A binder for the fatty acid kinase subunit A-like C-terminal domain-containing protein, from a marine sediment metagenome, faces a chemically mixed site. Strands and loops set hydrophobic and aromatic side chains among acidic and basic ones, so an antibody Fv must cover the nonpolar patches without leaving polar groups unpaired. All structures and effects described here come from computer prediction, not measurement.

Target: MTRAKSAVKSIEITRAVRSTQIKGLKIKKKQAIGLLDGDLVTAGDKTTDVLNQVLAKLNLDEAEVITIYQGADTKPAEAEKVSSTIREQHPQLQVEVVNGGQPHYHYIVSVE

Starting Fv: VH: DVQLQESGPSLVKPSQTLSLTCSVTGDSINLGFLSWIRKFPGNRLEYMGYVLGSGFPSYNPSLKSRISITRDTSKNQYYLDLNSVTTEDTATYYCANALTGYWGQGTLVTVSA VL: DIVLTQSPATLSVTPGNSVSLSCRASQSTFIFNHWYQQKSHESPRLLIKADDERNSGIPSRFSGSGSGTDFTLSINSVETEDFGMYFCQQEYFMRTTFGGGTKLEIK

Modelled complex:
């Protein structure tokens, strides 16, 4: 019997492949951008800072599992630092890191 | 490199459930993302949905009432179930990681009485 | 949702000539456009990823360009092996869609 749960959230962290403007946010080519459930929500210089900004829009204390799919262009040490920070800040959260190997997306993240 | 292979019945009767399996093999088999895509006889491609390795699925809204995409990580397999099929569901079905460009060979499924 | 309109639906060309295939999105996109080739009895083959990057092993006669809503696949000096279907795909993680395709055929 499945009881009602919070919807699973999807996060994608990548770099823009073209300059554009969406919802008043100017995006430059190669700028890091963050998506939440398919919507562009933030941009910045570093992929890790953008990931943290997207995560800050969620209530991770109500989450049970976060799965981080590391992209082909992401260094393992960077991904480990990201996961360690999340574990420190949310000790109740199960944090899984997977070598996803995906191109262009530095991180794909699911929050359940 | 990763190899994808679809398997399942080639003929399904109307109103039944079409069930397909995608088997993943290769040097790196930890896919972060697996999609199902179909090609209709007129060469139109339709994205059906995906599942993450975590089990989170997302579906094309046009199929949401009939589709289920799941996985079994212990077997490195992903599954497509499409309920209540009609002759309009006749297509070649592919599993793919559209982000990496790896596609299976495809399997033709004919829906016919 | 995003609608991708490819034109022309069929393009007849004599080998040696150059062609351009169009993909127009119904609204601006901000992450990725991809191009696939599919020959008869084969799986789709990724040609151009991330708007303008040739995939590994793709000949230099193929190139991608465009931005916003308008994207183009160019094939300089078409070869006989190039005939087949060409599809664009807009790459939103949660909103993946394909264009209707352009059939490239011998004139």
């Amino acid at each position: 019997m499945t009881r009602a749960k919070s919807a699973v959230k999807s996060i994608e962290i990548t770099r823009a492949v073209r300059s554009t403007q969406i919802k008043g946010l100017k995006i430059k080519k190669k700028q890091a951008i963050g998506l939440l459930d398919g919507d562009l929500v933030t941009a910045g210089d570093k992929t890790t800072d953008v990931l943290n900004q997207v995560l800050a829009k969620l209530n991770l204390d109500e989450a049970e599992v976060i799965t981080i799919y590391q992209g082909a262009d992401t260094k393992p040490a960077e991904a480990e630092k990201v996961s360690s920070t999340i574990r420190e800040q949310h000790p109740q959260l199960q944090v899984e890191v997977v070598n996803g190997g995906q191109p262009h997306y530095h991180y794909i993240v699911s929050v359940e | 490199d990763v190899q994808l292979q679809e398997s399942g019945p080639s003929l399904v009767k109307p109103s039944q459930t079409l069930s397909l399996t995608c088997s993943v093999t290769g040097d790196s088999i930890n896919l972060g993302f697996l999609s199902w895509i179909r090609k209709f006889p007129g060469n139109r491609l339709e994205y059906m949905g995906y599942v993450l390795g975590s089990g989170f699925p997302s579906y094309n809204p046009s199929l949401k009432s009939r589709i289920s995409i799941t996985r079994d990580t212990s077997k490195n397999q992903y599954y497509l179930d499409l309920n209540s099929v009609t002759t309009e569901d006749t297509a070649t079905y592919y599993c793919a990681n559209a982000l990496t460009g790896y596609w299976g060979q495809g399997t033709l499924v004919t829906v016919s009485a | 949702d995003i609608v991708l309109t490819q034109s022309p639906a069929t393009l007849s060309v004599t080998p040696g000539n150059s062609v351009s295939l169009s993909c127009r999105a119904s609204q601006s996109t901000f992450i990725f456009n991809h191009w696939y080739q599919q020959k008869s009895h084969e799986s789709p083959r990724l040609l151009i990823k991330a708007d303008d990057e040739r995939n590994s092993g793709i000949p230099s006669r193929f190139s991608g360009s465009g931005s916003g809503t308008d994207f183009t696949l160019s094939i300089n000096s078409v070869e006989t092996e190039d005939f087949g279907m060409y599809f664009c795909q807009q790459e939103y993680f949660m909103r993946t869609t394909f264009g209707g395709g352009t059939k490239l055929e011998i004139k």

Numbering is sequential along each chain. Antibody residues are marked heavy or light, and unmarked residues are the target's. Each candidate is compared with the parent sequence, the best design up to that point.

## Heavy N30Q

Heavy N30, in CDR-H1, only grazes target N99 and G100, and N30Q lengthens its amide side chain. Against the parent sequence, the variant ties on predicted affinity. The glutamine finds no steady partner, which suggests that an amide here contributes little. The parent stays.

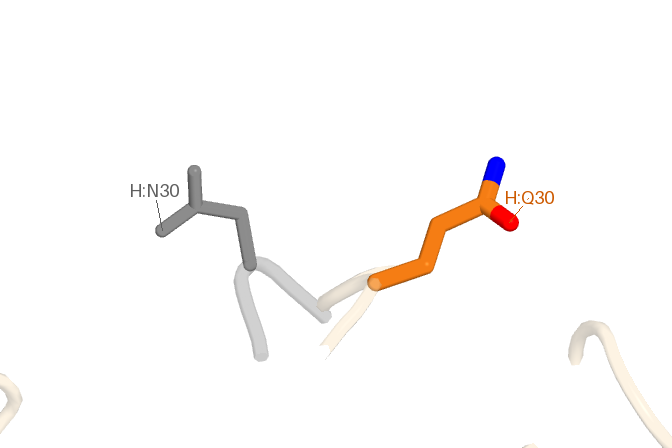
Heavy N30Q, with the old binder laid onto the new pose and no target residue near enough to draw; close-ups show old side chains in gray, new ones in orange and target residues in blue. Here and below, any dashes link polar atoms that lie close in one sampled model; the text follows the consensus of the predictions, so the two can differ.

## Heavy F56G + light F32I

This candidate removes two rings: heavy F56 in CDR-H2 rests on target V8, and light F32 in CDR-L1 lies against V17 and H104. Predicted binding is essentially unaffected. The glycine has no steady contact, and heavy L52 leaves Y69, while the isoleucine keeps H104 and trades V17 for Y105. The two effects could be small or could cancel. Neither replacement is kept.

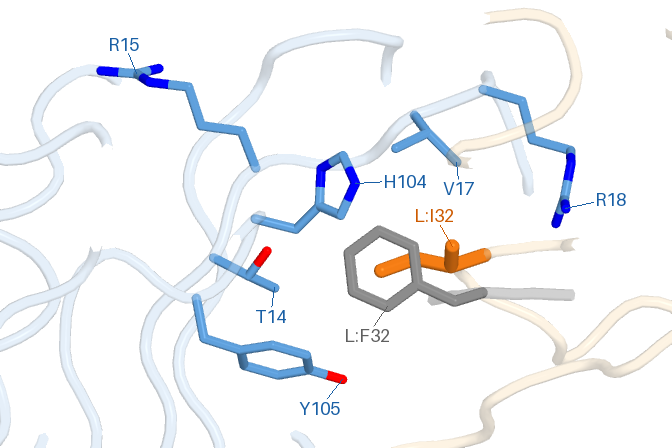
Light F32I among target T14, R15, V17, R18, H104 and Y105.

## Light F32L + light F93I

Light F32, against V17 and H104, now becomes leucine, while light F93, which covers E12 and I108 from CDR-L3, becomes isoleucine. With both in place, the target is predicted to be engaged about as well as by the parent. Each keeps its partners, and the isoleucine adds Y105. Hydrophobic bulk seems to serve here without aromaticity, but the parent is unchanged.

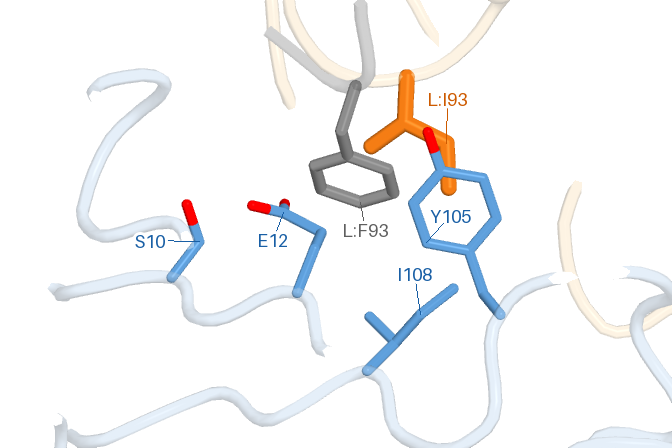
Light F93I with target S10, E12, Y105 and I108.

## Light A50Y

Light A50 in CDR-L2 just brushes target H104. Given tyrosine there, the antibody is expected to bind no differently. The ring lies against P103 and H104, the pose shifts, and new contacts include a hydrogen bond from light E53 to H104. These additions bring no evident benefit, and alanine stays.

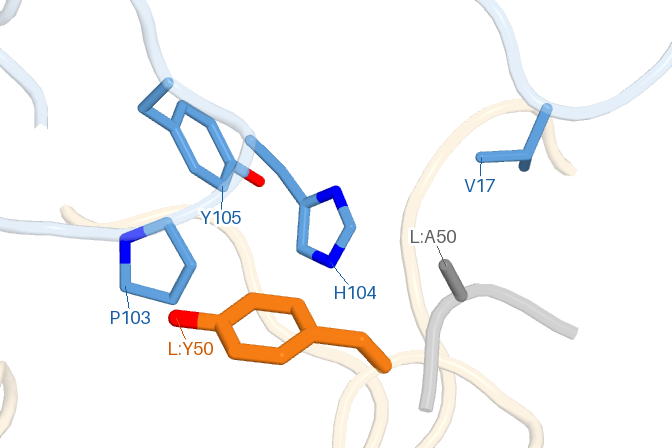
Light A50Y beside target V17, P103, H104 and Y105.

## Heavy N30I + heavy S54K

Heavy N30, at the fringe near N99 and G100, becomes isoleucine. Heavy S54 in CDR-H2, which hydrogen-bonds to S110 and, through a backbone bond, to Y69, becomes lysine. The variant shows improved predicted binding and becomes the parent.

The lysine gives up those bonds for a salt bridge with target E96, and heavy F33 settles onto I108. The isoleucine has no steady contact. Charge pairing is the tempting explanation, but the two replacements are not separated, so neither can claim the gain.

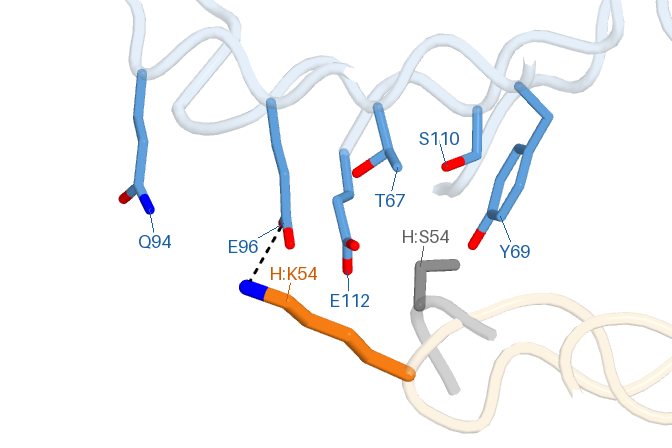
Heavy S54K with target T67, Y69, Q94, E96, S110 and E112.

## Light I31M

Light I31 in CDR-L1 makes a backbone hydrogen bond to target R18, and I31M gives it a longer, unbranched side chain. Against the parent, the variant wins on predicted affinity and is carried forward. The bond to R18 persists, and the differences lie elsewhere: light K49 and light E53 reach H104, and light F93 gains a backbone bond to Y105, though light F30 loses target I33. The flexible methionine may let the light chain seat better, but its own contacts do not explain the gain.

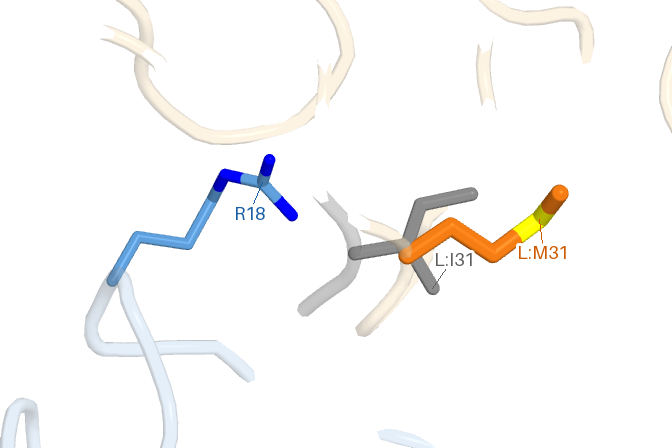
Light I31M next to target R18.

## Heavy L99D

Heavy L99 in CDR-H3 leans on target Y105, and L99D puts a carboxylate in its place. Predicted binding is greatly diminished. The aspartate only skims P103 and Y105, and light K49 and light E53 lose H104. Probably a useful nonpolar contact has been exchanged for a charge that must shed water without finding a partner. Leucine stays.

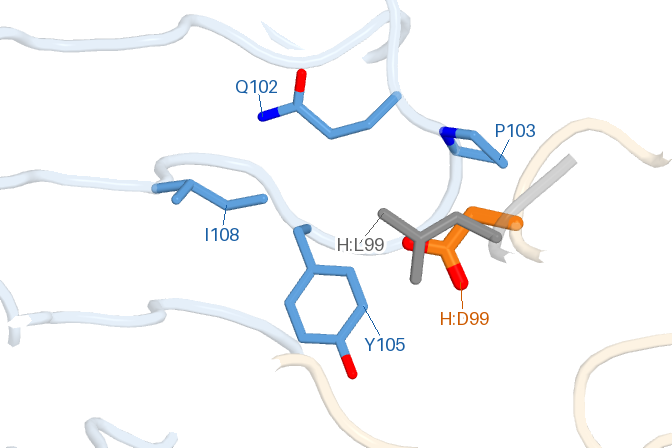
Heavy L99D facing target Q102, P103, Y105 and I108.

## Heavy I29V

Heavy I29 in CDR-H1 has only glancing contact with target N99, G100 and G101. With the smaller valine in place, modelled engagement is about as good as the parent's. Valine still brushes G100, and the missing carbon apparently matters little at this edge. The parent stands.

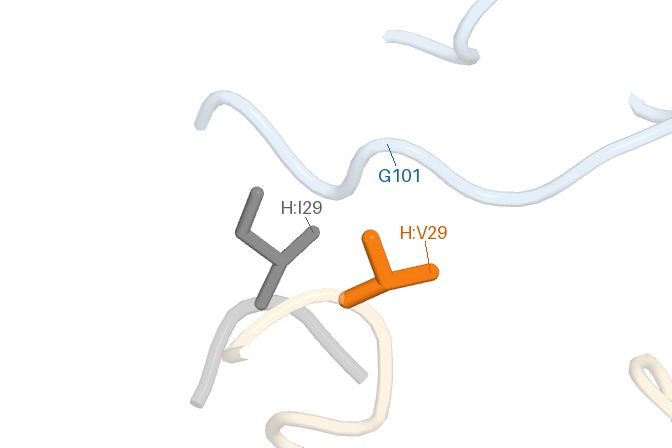
Heavy I29V near target G101, with the old binder laid onto the new pose.

## Heavy L99I + light D51F

Heavy L99, on Y105, becomes its isomer isoleucine, while light D51 in CDR-L2, which touches V17 and forms a salt bridge with R18, becomes phenylalanine. Given both, the antibody is predicted to bind far worse, so the parent is retained.

The isoleucine meets P103 instead of Y105. The phenylalanine lies against V17 and R18 but cannot pair with the charge, and the backbone bonds from light M31 to R18 and light F93 to Y105 disappear. The lost salt bridge is a plausible cause, though this pair cannot apportion the blame.

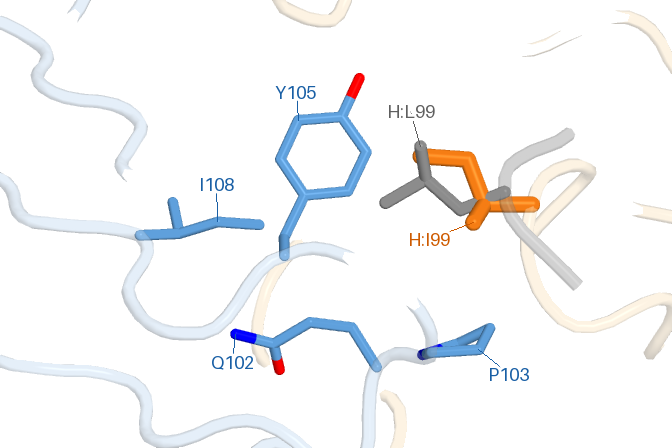
Heavy L99I with target Q102, P103, Y105 and I108.

## Light A50M

In the current parent, light A50 sits against target H104. The A50M variant shows reduced predicted binding and is set aside. Methionine keeps H104, but the pose shifts: despite some new contacts, heavy L99 leaves Y105, light F30 leaves L40 and light F32 leaves T14. Those losses may account for the result. Size alone is an unlikely reason, since tyrosine is tolerated in an earlier parent.

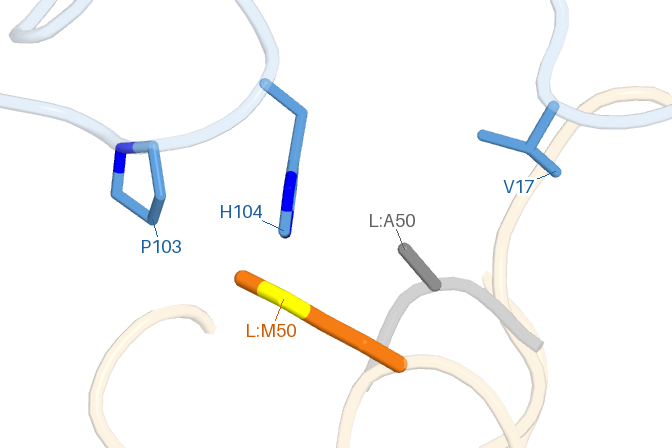
Light A50M beside target V17, P103 and H104.

## Light D51Q

Light D51, the salt-bridge partner of R18 and a neighbor of V17, is now replaced alone, by neutral glutamine. Against the parent, the variant loses heavily on predicted affinity. Glutamine merely grazes V17, the pose shifts, and both light M31 and the framework residue light F71 let go of R18. With phenylalanine also accompanying a large drop, the likely lesson is that the negative charge holds R18 where other residues can use it. Aspartate stays.

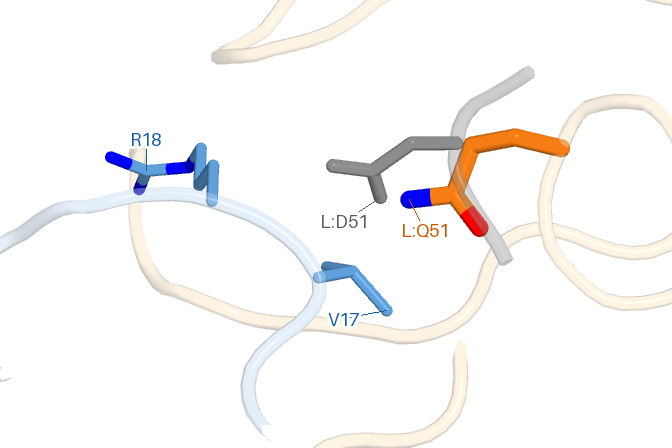
Light D51Q with target V17 and R18.

## Heavy K54R

Heavy K54 pairs with target E96, and K54R keeps the charge while spreading it over a guanidinium group. Predicted binding is about the same. Arginine bridges to both E96 and E112, yet the extra partner brings no clear return, perhaps because surface ion pairs compete with water. Either base seems to serve, and lysine is retained.

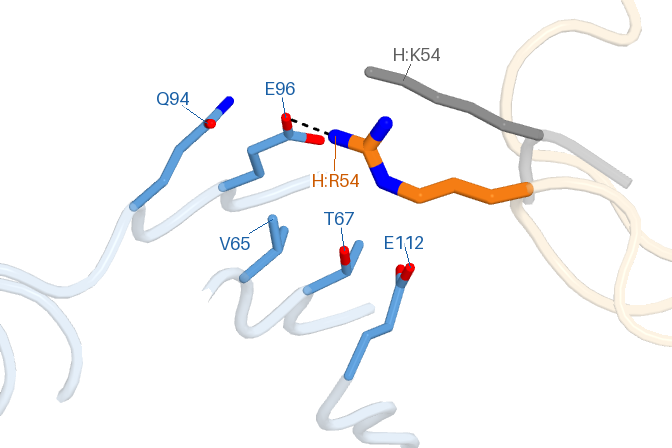
Heavy K54R among target V65, T67, Q94, E96 and E112.

## Heavy F56G

Heavy F56, resting on V8, again becomes glycine, this time alone. With it in place, the target is predicted to be engaged better, and this candidate becomes the parent.

The pose shifts, and the glycine backbone hydrogen-bonds to S110 and E112. Heavy I30 and heavy K54 gain backbone bonds to Y69, and heavy Y50 bonds to E12, while the light chain gives up some packing. Removing the ring probably lets CDR-H2 lie closer to the target's strands. The earlier tie involves a different parent and light F32I as well, so the benefit appears to depend on context.

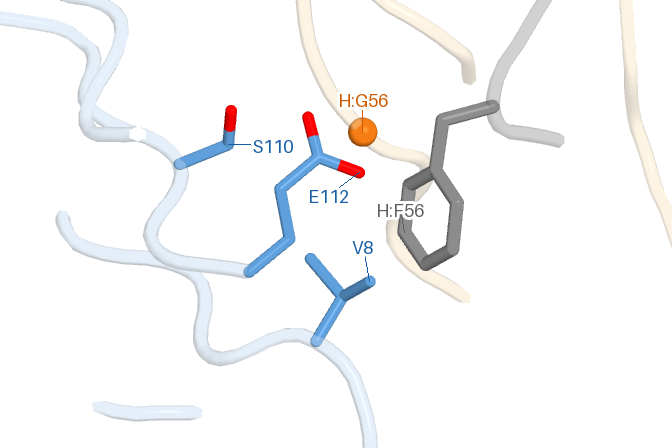
Heavy F56G with target V8, S110 and E112.

## Heavy F33I

Heavy F33 in CDR-H1 lies against target I108. Given isoleucine there, the antibody is predicted to bind better, and the replacement is carried forward. The isoleucine turns to Y69, while heavy Y50 takes up contact with I108. The smaller side chain seems to let these neighbors share the hydrophobic patch more comfortably.

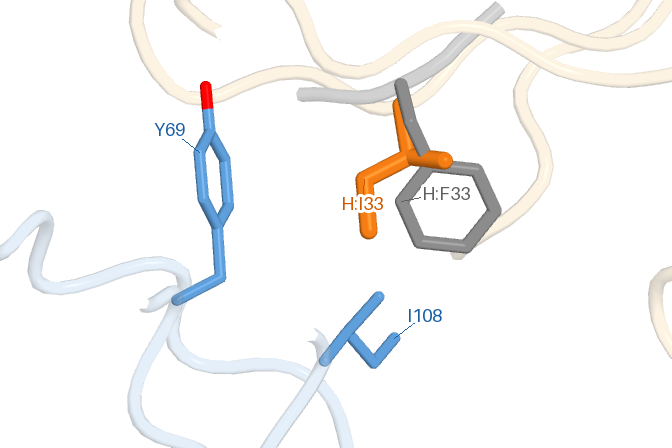
Heavy F33I with target Y69 and I108.

## Light T29H

Light T29 in CDR-L1 hydrogen-bonds to target R18 through both backbone and side chain. The T29H variant shows essentially unchanged predicted binding. Histidine keeps only the backbone bond, suggesting that the hydroxyl is dispensable. The parent keeps its threonine.

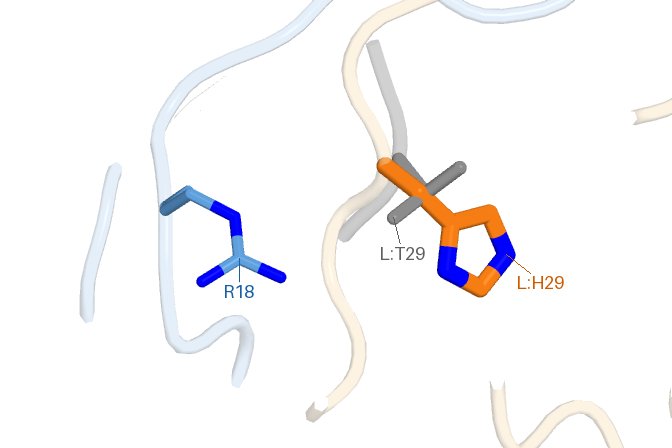
Light T29H next to target R18.

## Heavy S58Y

Heavy S58 in CDR-H2 hydrogen-bonds to target S10, and S58Y moves its hydroxyl out to the end of a ring. Against the parent, the variant loses on predicted affinity. Tyrosine finds no steady partner. Some packing appears around Y105, but heavy I33 leaves Y69, heavy Y50 leaves I108 and heavy K54 leaves V98. The short serine probably suits the close approach of this loop, and it stays.

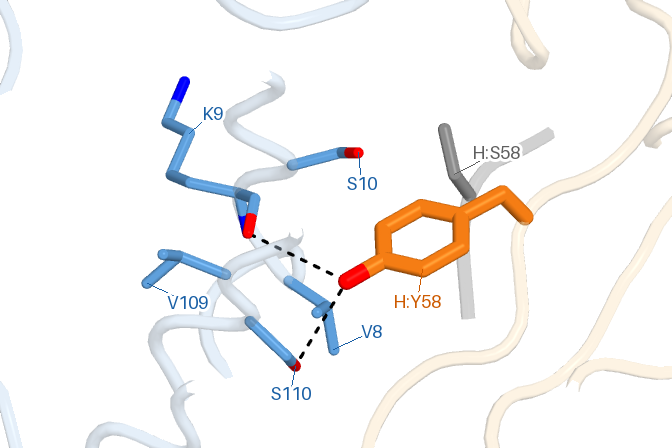
Heavy S58Y near target V8, K9, S10, V109 and S110.

## Heavy G55A

Heavy G55 in CDR-H2 passes lightly by target T67, S110 and E112, and G55A adds just a methyl group. Predicted binding is diminished. The alanine only brushes V8, and in the shifted pose heavy I30 and heavy I33 lose Y69, while heavy Y50 loses its bond to E12. The loop may need glycine's backbone freedom, or may simply lack room. Glycine is kept.

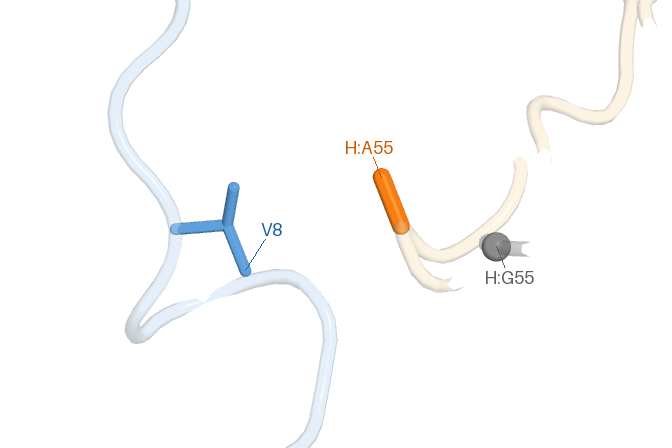
Heavy G55A near target V8, with the old binder laid onto the new pose.

## Heavy Y50S

Heavy Y50 in CDR-H2 hydrogen-bonds to E12 and covers I108. With serine in its place, the target is predicted to be engaged worse than by the parent. Serine holds neither partner, the pose shifts, and heavy I30, heavy I33 and heavy L52 all lose Y69, although heavy L31 moves onto it. Tyrosine likely serves by combining a nonpolar ring with a long-reaching hydroxyl, and it remains.

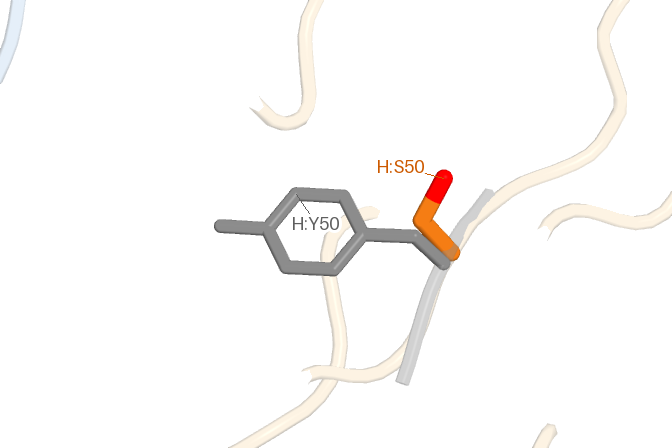
Heavy Y50S, with the old binder laid onto the new pose and no target residue near enough to draw.

## What the target wants

The best design carries heavy N30I + heavy F33I + heavy S54K + heavy F56G + light I31M. It is predicted to bind far better than the starting Fv, with a confidently modelled interface.

Final Fv: VH: DVQLQESGPSLVKPSQTLSLTCSVTGDSIILGILSWIRKFPGNRLEYMGYVLGKGGPSYNPSLKSRISITRDTSKNQYYLDLNSVTTEDTATYYCANALTGYWGQGTLVTVSA VL: DIVLTQSPATLSVTPGNSVSLSCRASQSTFMFNHWYQQKSHESPRLLIKADDERNSGIPSRFSGSGSGTDFTLSINSVETEDFGMYFCQQEYFMRTTFGGGTKLEIK

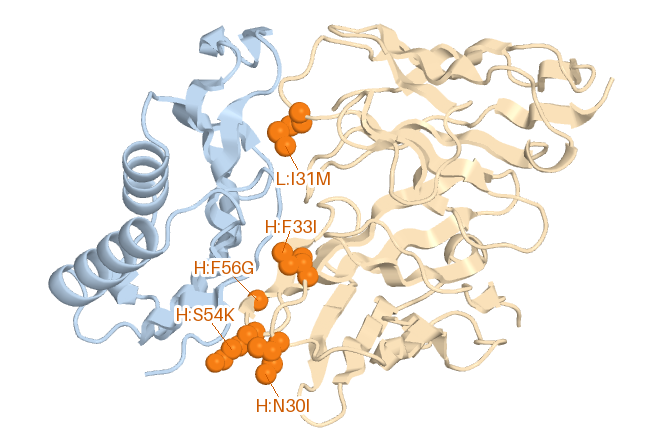
The whole final complex, with the target in pale blue, the binder in pale orange and side chains that differ from the start as orange spheres.

On the light side, the predictions favor an acidic light D51 paired with target R18, supported by backbone bonds from light T29 and light M31. Methionine is preferred to isoleucine at light 31. Light 32 and light 93 accept aromatic or aliphatic side chains against the H104 and Y105 loop and nearby strands. Light F30, nestled among I22, I33, L35 and L40, looks important but is never varied.

On the heavy side, they favor a CDR-H2 that lies close to the strands: glycines at heavy 55 and 56, serine at heavy 58 for S10, and lysine or arginine at heavy 54 facing E96. Heavy Y50, heavy L52 and heavy I33 cover Y69 and I108, with the tyrosine also reaching E12. Heavy 99 does best as leucine, beside the loop from Q102 to Y105.

The predictions argue against neutralizing light D51, putting an acid at heavy 99, enlarging heavy 55 or 58, shrinking heavy Y50, or placing methionine at light 50. Added contacts alone do not reliably help, and here a smaller side chain can improve the modelled fit of its neighbors.